A glutamate on a helix, flanked by isoleucine and phenylalanine side chains, marked this site on the target, an HTH cro/C1-type domain-containing protein. The binder was an antibody Fv. All structures and binding outcomes here were computed, not measured.

Target: MTTKKKLPPIHPGEILRGEFMEPLELSANALARELGVTPTRVNEIANCKRNITADTALRLGRYFGTSAAFWMNLQQQFDIETAEDQLGDALAHIHPRAA

Starting design: VH: QVQLVQSGAEVKKPGASVKVSCKGSGYTFTKKYIHWVRQAPGQRLEWIGEIDPEDGETKYNQKFKGRVTLTVDISASTAYMELSSLRSEDTAVYYCARRRGKGRVIPALDIWGQGTLVTVSS VL: DVVMTQSPLSLPVTPGEPASISCRSSQSAKSRFAFLGINWYLQKPGQSPQLLIYGAEMRYSGVPDRFSGSGSGTDFTLKISRVEAEDVGVYYCMQGFQLPFTFGQGTKVEIK

Predicted structure:
Amino acid sequence: MTTKKKLPPIHPGEILRGEFMEPLELSANALARELGVTPTRVNEIANCKRNITADTALRLGRYFGTSAAFWMNLQQQFDIETAEDQLGDALAHIHPRAA
Amino acid sequence: QVQLVQSGAEVKKPGASVKVSCKGSGYTFTKKYIHWVRQAPGQRLEWIGEIDPEDGETKYNQKFKGRVTLTVDISASTAYMELSSLRSEDTAVYYCARRRGKGRVIPALDIWGQGTLVTVSS
Amino acid sequence: DVVMTQSPLSLPVTPGEPASISCRSSQSAKSRFAFLGINWYLQKPGQSPQLLIYGAEMRYSGVPDRFSGSGSGTDFTLKISRVEAEDVGVYYCMQGFQLPFTFGQGTKVEIK
Repeated sequence: MTTKKKLPPIHPGEILRGEFMEPLELSANALARELGVTPTRVNEIANCKRNITADTALRLGRYFGTSAAFWMNLQQQFDIETAEDQLGDALAHIHPRAA
Repeated sequence: QVQLVQSGAEVKKPGASVKVSCKGSGYTFTKKYIHWVRQAPGQRLEWIGEIDPEDGETKYNQKFKGRVTLTVDISASTAYMELSSLRSEDTAVYYCARRRGKGRVIPALDIWGQGTLVTVSS
Repeated sequence: DVVMTQSPLSLPVTPGEPASISCRSSQSAKSRFAFLGINWYLQKPGQSPQLLIYGAEMRYSGVPDRFSGSGSGTDFTLKISRVEAEDVGVYYCMQGFQLPFTFGQGTKVEIK
């Protein structure tokens, strides 16, 4: 149990929308054309309804000048935090193996 | 062309106030925060505060709270920083800078004004 | 306040050679994404600061690919793969993950 958690895990779509698309006035349709993907994929990610896959991370990295790992790390952290919230005390039943 | 243009240099006596202006052009003024940063001679950059031009909400470095006031005039696309009760230590170049986006995670100052030298001397 | 400590403070370089500047924060971020609040600026002689790297690793528009940023936790690095004469100036790291935003002391890069 963490006593410091006040906000839900940050979905990487929030970063894509709020830190990349909006500051650049880049619509989902325009971004989809540049990435070579459907506007539906971009919209669902930006609305935090679809995870970023390695394919999308490579495309985003190429277009925005980040590494693909930047996007994959954001997704990984979201997945871990979401799972921690869902598991609650279940992990307490697993005992670390002595080295 | 996105730019921020600041008012000219000021010479002030201790105890006075100064108001520096920062006019934005080439972008939608209300969509980006304006930050204020100063640099005293030989010193590092020092963050003063930020303002959201859309609603006027401000956040200040506690070091300056009570002496600094940030405001905007949306119709003129201009931000203002007023610093009161000036001391010789306030001698610095004062910059305005635009924050790239309003997201909560990546605060980047992508466009800077040319700077305004404020000299405080008796 | 979070203290940002840069090293070295003075960096004479030979053109064409690599350069590396480190920046360390006095506190770990409370959020796992707080490292994204790390930015790098260059202040060329007589100019305002200009953004080079934001979010620890992302090059700002128009910044040459010889510049790269990395790091996590409390330790961050700016690298210039091949220094050019136009790269002289003072480099600052900034943390924006906690108010007040704070800058490092600066690293003066100059041609030796």

Numbering is sequential along each chain. Binder residues carry VH or VL, and unprefixed residues are the target's.

At the start, that glutamate, E19, was hydrogen-bonded by VH R100 and the backbones of VH V105 and VH I106, all in CDR-H3. CDR-L1 lay against I10, F70, L74, Q77 and E81, and CDR-L2 against F20, T66 and F70. This design was the first running best.

In silico, the affinity of the VL R32Q + VL E57W mutant was on par with the running best. Glutamine still rested on Q77 but gave up the arginine's salt bridge to E81, suggesting that this charge pair contributed little. VL E57 had only grazed S67 and F70, and tryptophan found no lasting partner. Neither substitution was kept.

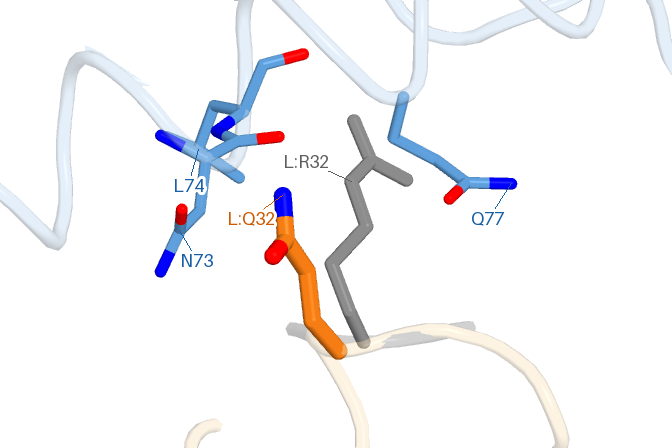
VL R32Q near N73, L74 and Q77, the old binder overlaid on the new pose, with the old side chain gray, the new one orange and target residues blue. Throughout, dashed lines are the polar contacts of just the one model drawn; the discussion ignores those that don't recur across predictions.

The VL R32E + VL Y54W mutant, as modelled, might well bind as tightly as the running best. Reversing the charge again removed the E81 salt bridge while preserving contact with Q77. In the framework, tryptophan lay against E19 and F20, where tyrosine had just brushed F20. The effects may have been small or may have cancelled, and the starting design stayed.

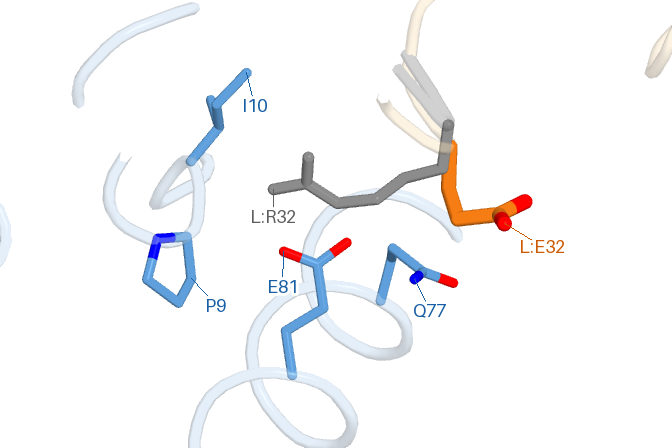
VL R32E with target P9, I10, Q77 and E81.

Prediction // VH R104K + VH I106Y // probably a worse binder. VH R104 had lain on I10 and paired with E14, while VH I106 held E19 through both backbone and side chain. The mutant could not be placed reliably, so no new contacts explained the decline, and it was dropped.

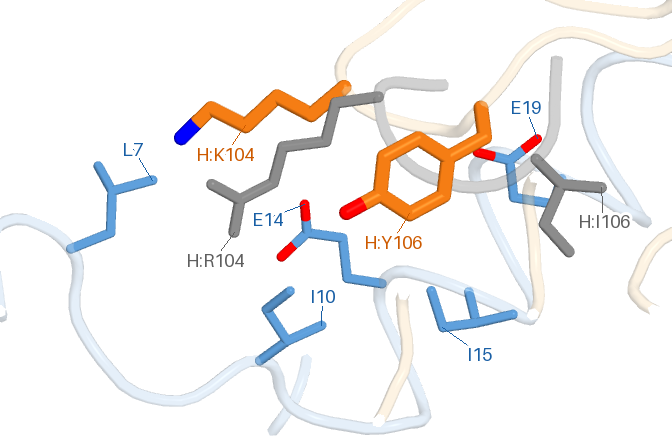
VH R104K + VH I106Y laid onto the earlier pose, near I10, E14, I15 and E19.

VH I106L + VL E57F left predicted binding neither stronger nor weaker. Leucine retained the E19 contacts and reached F20, while phenylalanine made no stable contact. VH R100 gained a salt bridge to E19, but packing was lost elsewhere at P23, I10 and F70. This apparently even trade was not carried forward.

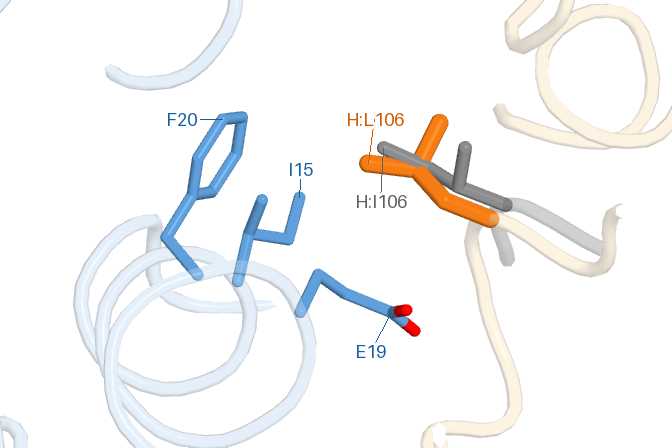
VH I106L with target I15, E19 and F20.

For VH I106F + VL M58I, computed affinity matched the running best. The phenylalanine held E19 and extended to F20 and F70, and isoleucine covered the same F20, T66 and F70 patch as methionine. A larger nonpolar ring seemed to fit at VH 106, but the pair offered no advantage and was set aside.

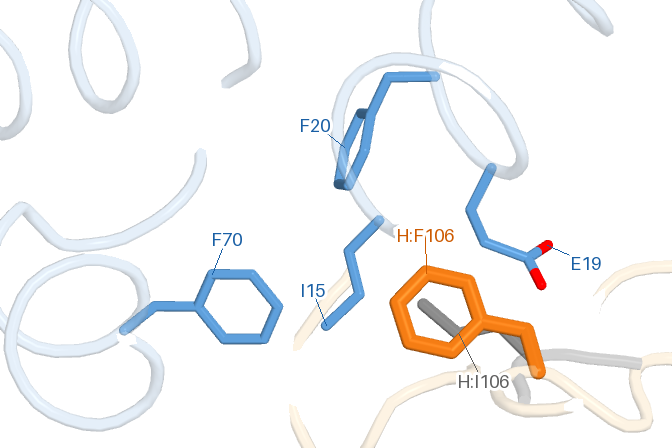
VH I106F with target I15, E19, F20 and F70.

VH G101W + VH I106H gave a mutant that, by prediction, might well bind less tightly than the running best. The glycine had skimmed P23 and the isoleucine had held E19, but no dependable pose emerged for their replacements. Lost loop flexibility or a more polar ring at VH 106 were possible causes. Both substitutions were discarded.

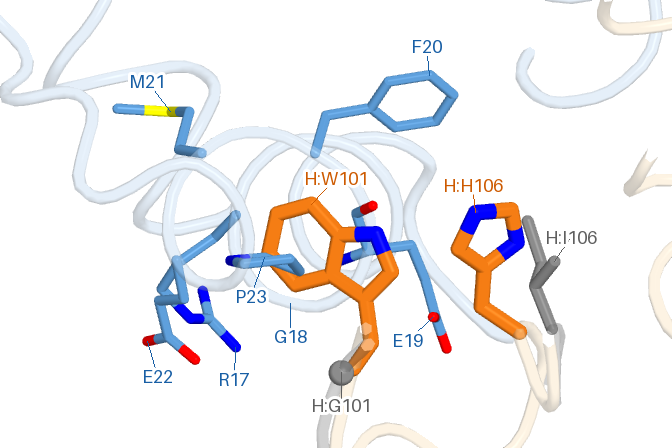
VH G101W + VH I106H laid onto the earlier pose, near G18, E19, F20 and P23.

Prediction // VL F33L + VL M58I // probably a better binder. Leucine inherited the contacts with I10, L74 and Q77, and isoleucine those with F20, T66 and F70. Unchanged partners did not explain the gain, although the branched side chains may have fitted more closely. This mutant became the running best. In its model, VL E57 hydrogen-bonded to S67, and the backbone bonds from VH V105 and VH I106 to E19 were no longer evident.

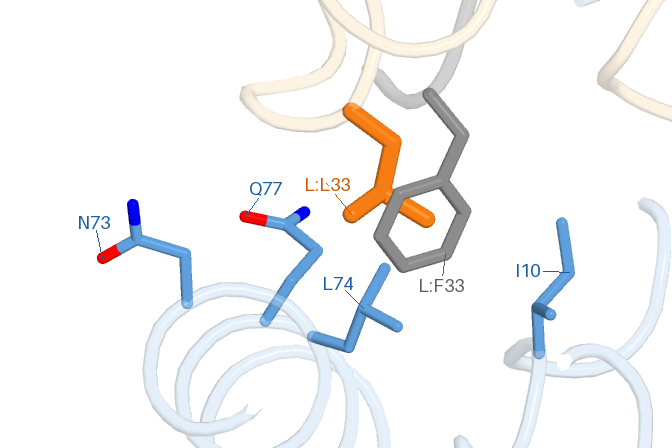
VL F33L with target I10, N73, L74 and Q77.

VH R100I + VL E57L rendered the binder less potent in predicted binding. The arginine had bonded to the E19 backbone and leaned on P23. The glutamate had bonded to the backbone and side chain of S67 and rested on F70. Aliphatic side chains cannot supply such hydrogen bonds, a plausible cause, though the mutant had no trustworthy pose. It was not kept.

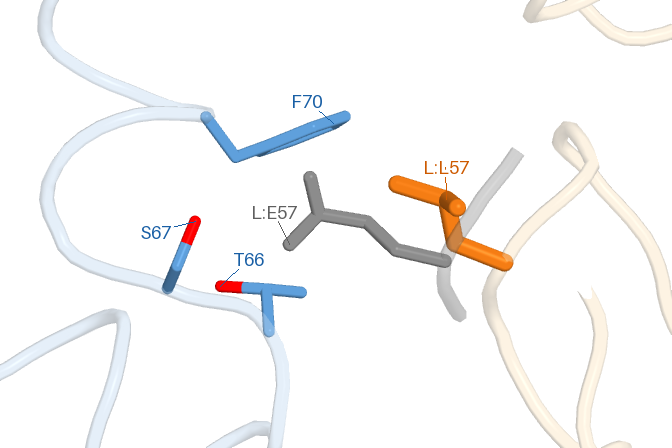
VL E57L with target T66, S67 and F70.

In silico, VH R100Q + VL F97Y was level with the running best in affinity. Glutamine lost the arginine's hydrogen bond and P23 contact, only just reaching E19, and neither ring at VL 97 engaged the target steadily. New packing of VH I106 on I15 may have compensated. The arginine appeared replaceable in this setting, but the running best stood.

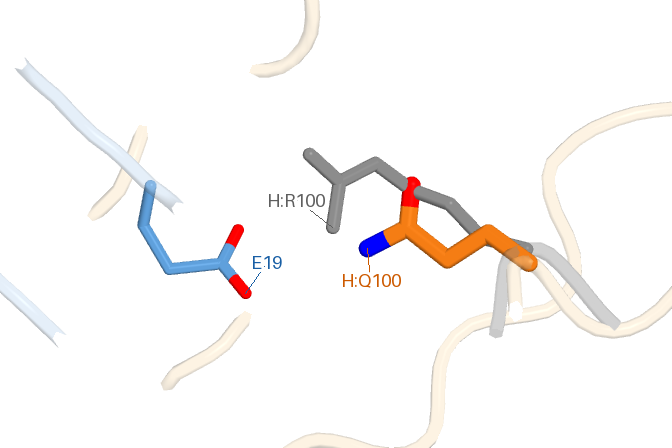
VH R100Q beside E19, the old binder overlaid on the new pose.

The VH I106R + VL E57H mutant, as computed, might well bind more weakly than the running best. It replaced an isoleucine lying against E19 and the glutamate bonded to S67. Arginine might look like a partner for E19, but the nonpolar I15 and F20 nearby could disfavor a charge. Without a reliable pose this remained conjecture, and the pair was dropped.

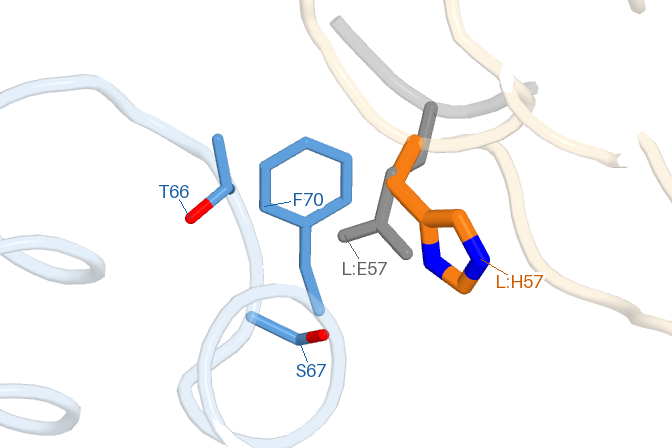
VL E57H with target T66, S67 and F70.

Prediction // VH V105Y + VL K30D // probably a far better binder. Tyrosine kept the valine's contacts with I10 and I15, and added packing and a backbone hydrogen bond at E19. Aspartate met K4, where the like-charged lysine had made no steady contact. VH I106 reached F20, and VH R104 exchanged its contacts with P8, I10 and E14 for a backbone bond to E19. Fuller enclosure of E19 and better charge matching near K4 could both have helped. The pair became the running best.

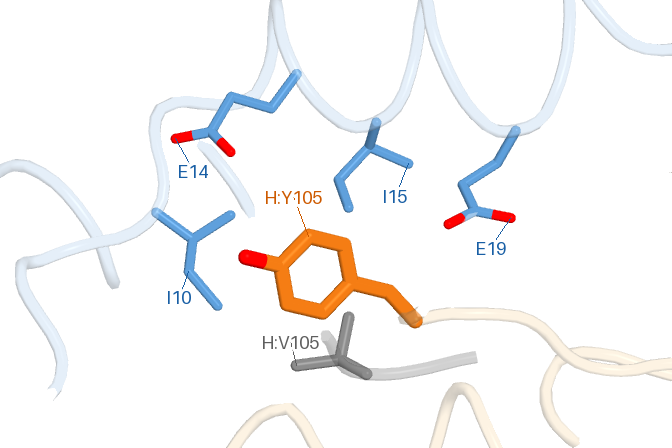
VH V105Y with target I10, E14, I15 and E19.

VL A29S + VL D30G made the binder neither more nor less potent in modelled binding. Neither residue at VL 29 held the target, and glycine lost the K4 contact, while VL R32 gained a hydrogen bond to Q77. The aspartate thus seemed dispensable, hinting that VH Y105 mattered more in the preceding gain, without isolating it. The running best was unchanged.

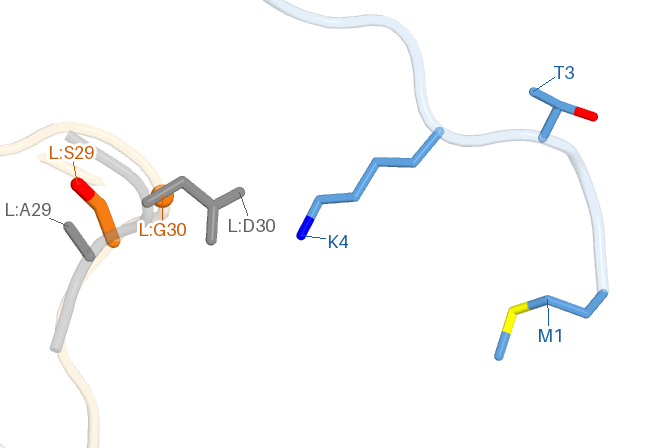
VL A29S + VL D30G with target M1, T3 and K4.

With VH R100N + VH I106Y, computed affinity declined sharply relative to the running best. Asparagine lost the arginine's bond to the E19 backbone. Tyrosine touched I15 and E19 but lacked the isoleucine's backbone bond and F20 contact. The binder shifted, and although VL Y54 gained a bond to E19, VH R104 and VH Y105 lost theirs and VH K32 released P23. Unravelling of this network probably explained the large drop, and neither substitution was retained.

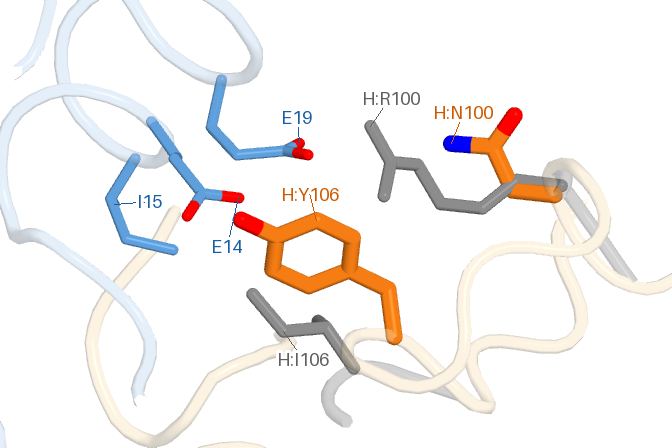
VH R100N + VH I106Y near E14, I15 and E19, the old binder overlaid on the new pose.

The VH G101N + VL R32Y mutant might well, on prediction, hold the target less tightly than the running best. Asparagine pressed on P23, which glycine had only skimmed. Tyrosine kept the arginine's Q77 contact, added L74 and E81, and bonded to the I10 backbone. However, VH K32 lost its hydrogen bond to the P23 backbone, which may have outweighed the added contacts. The mutant was set aside.

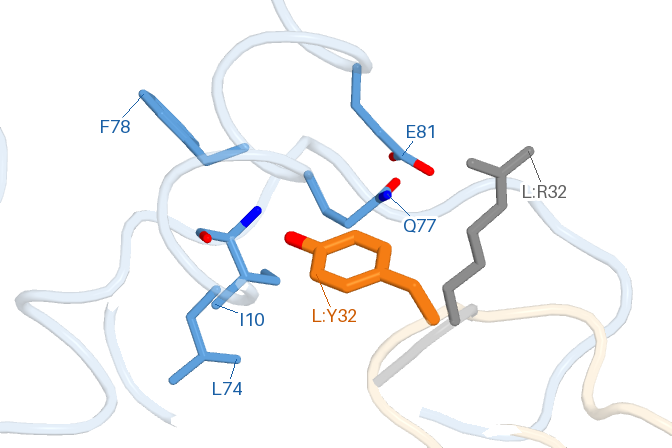
VL R32Y with target I10, L74, Q77, F78 and E81.

Prediction // VL L33Y + VL F35W // probably a better binder. Tyrosine stayed against I10 and Q77, giving up L74 but hydrogen-bonding to the I10 backbone. The larger tryptophan spanned F70 and L74, where phenylalanine had reached only F70, and VL R32 regained its E81 salt bridge. The rings seemed complementary, one adding a polar anchor and the other covering the vacated leucine. Both entered the running best.

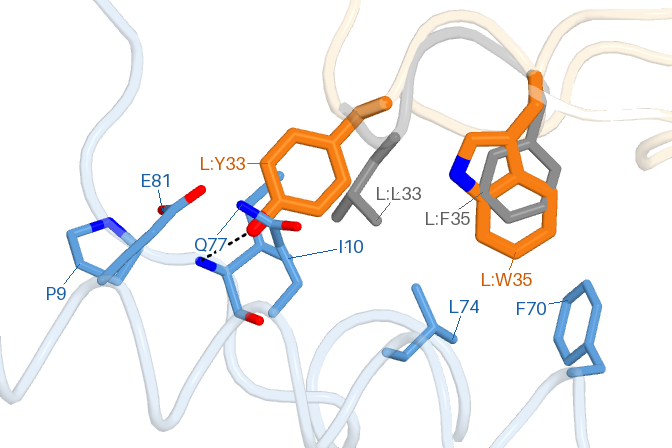
VL L33Y + VL F35W with target I10, F70, L74, Q77 and E81.

VL Y33S + VL E57D rendered predicted binding weaker. Serine lost the I10 backbone bond and scarcely reached I10 or Q77. Aspartate kept the charge but, a methylene shorter, lost the S67 hydrogen bonds and most contact with F70. Both replacements were probably too short, and new interactions elsewhere with E14 and E84 did not make up the difference. Neither was kept.

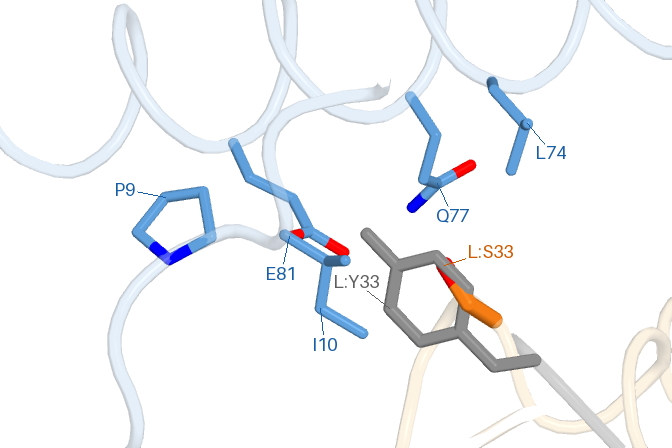
VL Y33S with target P9, I10, L74, Q77 and E81.

In silico, the affinity of VL Y33Q + VL W35I fell below the running best. Glutamine left I10 and Q77 and merely brushed L7, while isoleucine held neither F70 nor L74. The binder moved, with VH I106 losing F20 and VH Y105 gaining a bond to E14. The aromatic pair appeared to help seat the Fv, and it stayed in the running best.

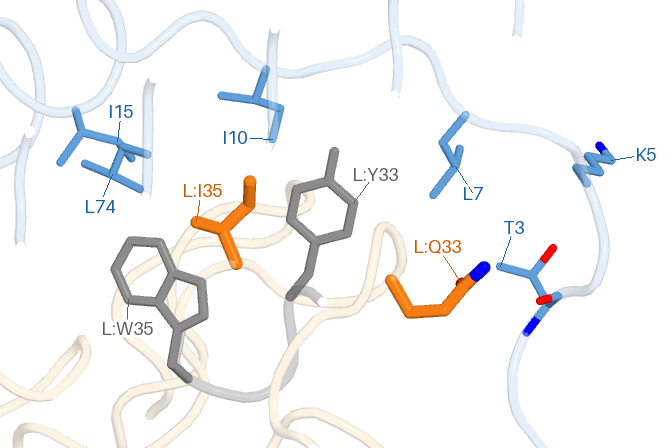
VL Y33Q + VL W35I near L7, I10, I15 and L74, the old binder overlaid on the new pose.

The VH R100P + VH K102R mutant, as modelled, might well bind far less tightly than the running best. Proline lost the bond to the E19 backbone and only grazed P23, and neither residue at VH 102 had a steady partner. Because glutamine at VH 100 had shed that bond without penalty in an earlier background, the contacts alone did not explain so large a fall. Proline may have constrained CDR-H3 unfavorably. The mutant was dropped.

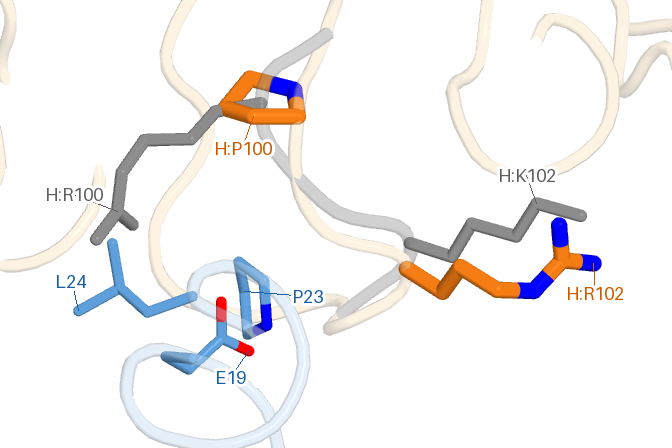
VH R100P + VH K102R with target E19, P23 and L24.

The best design overall carried VH V105Y + VL K30D + VL F33Y + VL F35W + VL M58I. Its interface was modelled with confidence, and it was predicted to bind far better than the start.

Final design: VH: QVQLVQSGAEVKKPGASVKVSCKGSGYTFTKKYIHWVRQAPGQRLEWIGEIDPEDGETKYNQKFKGRVTLTVDISASTAYMELSSLRSEDTAVYYCARRRGKGRYIPALDIWGQGTLVTVSS VL: DVVMTQSPLSLPVTPGEPASISCRSSQSADSRYAWLGINWYLQKPGQSPQLLIYGAEIRYSGVPDRFSGSGSGTDFTLKISRVEAEDVGVYYCMQGFQLPFTFGQGTKVEIK

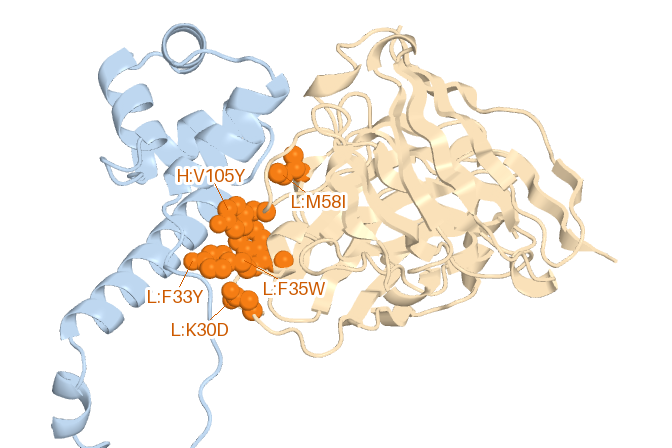
The final complex, with the target pale blue, the binder pale orange and side chains that differ from the start as orange spheres.

The predictions favored a binder that gripped E19 through the backbone of VH 104 to 106 and covered the nonpolar surface around it. That meant tyrosine at VH 105 over I10 and I15, and a hydrophobic residue at VH 106 beside F20, where isoleucine, leucine and phenylalanine all appeared acceptable. VH K32 and VH R100 supplied hydrogen bonds to the target backbone, though glutamine was tolerated at VH 100.

On VL, they favored tyrosine at VL 33 for the I10 backbone together with tryptophan at VL 35 across F70 and L74, a glutamate at VL 57 long enough to reach S67, and nonpolar side chains at VL 36 and VL 58 around F70. Salt bridges to E14 and E81 seemed less important. They disfavored mutants with tyrosine, histidine or arginine at VH 106, proline, asparagine or isoleucine at VH 100, serine or glutamine at VL 33, isoleucine at VL 35, a larger residue than glycine at VH 101, or a replacement for VL E57 once it engaged S67. Each of these cautions rested on paired substitutions, so the share owed to any one residue remained an inference.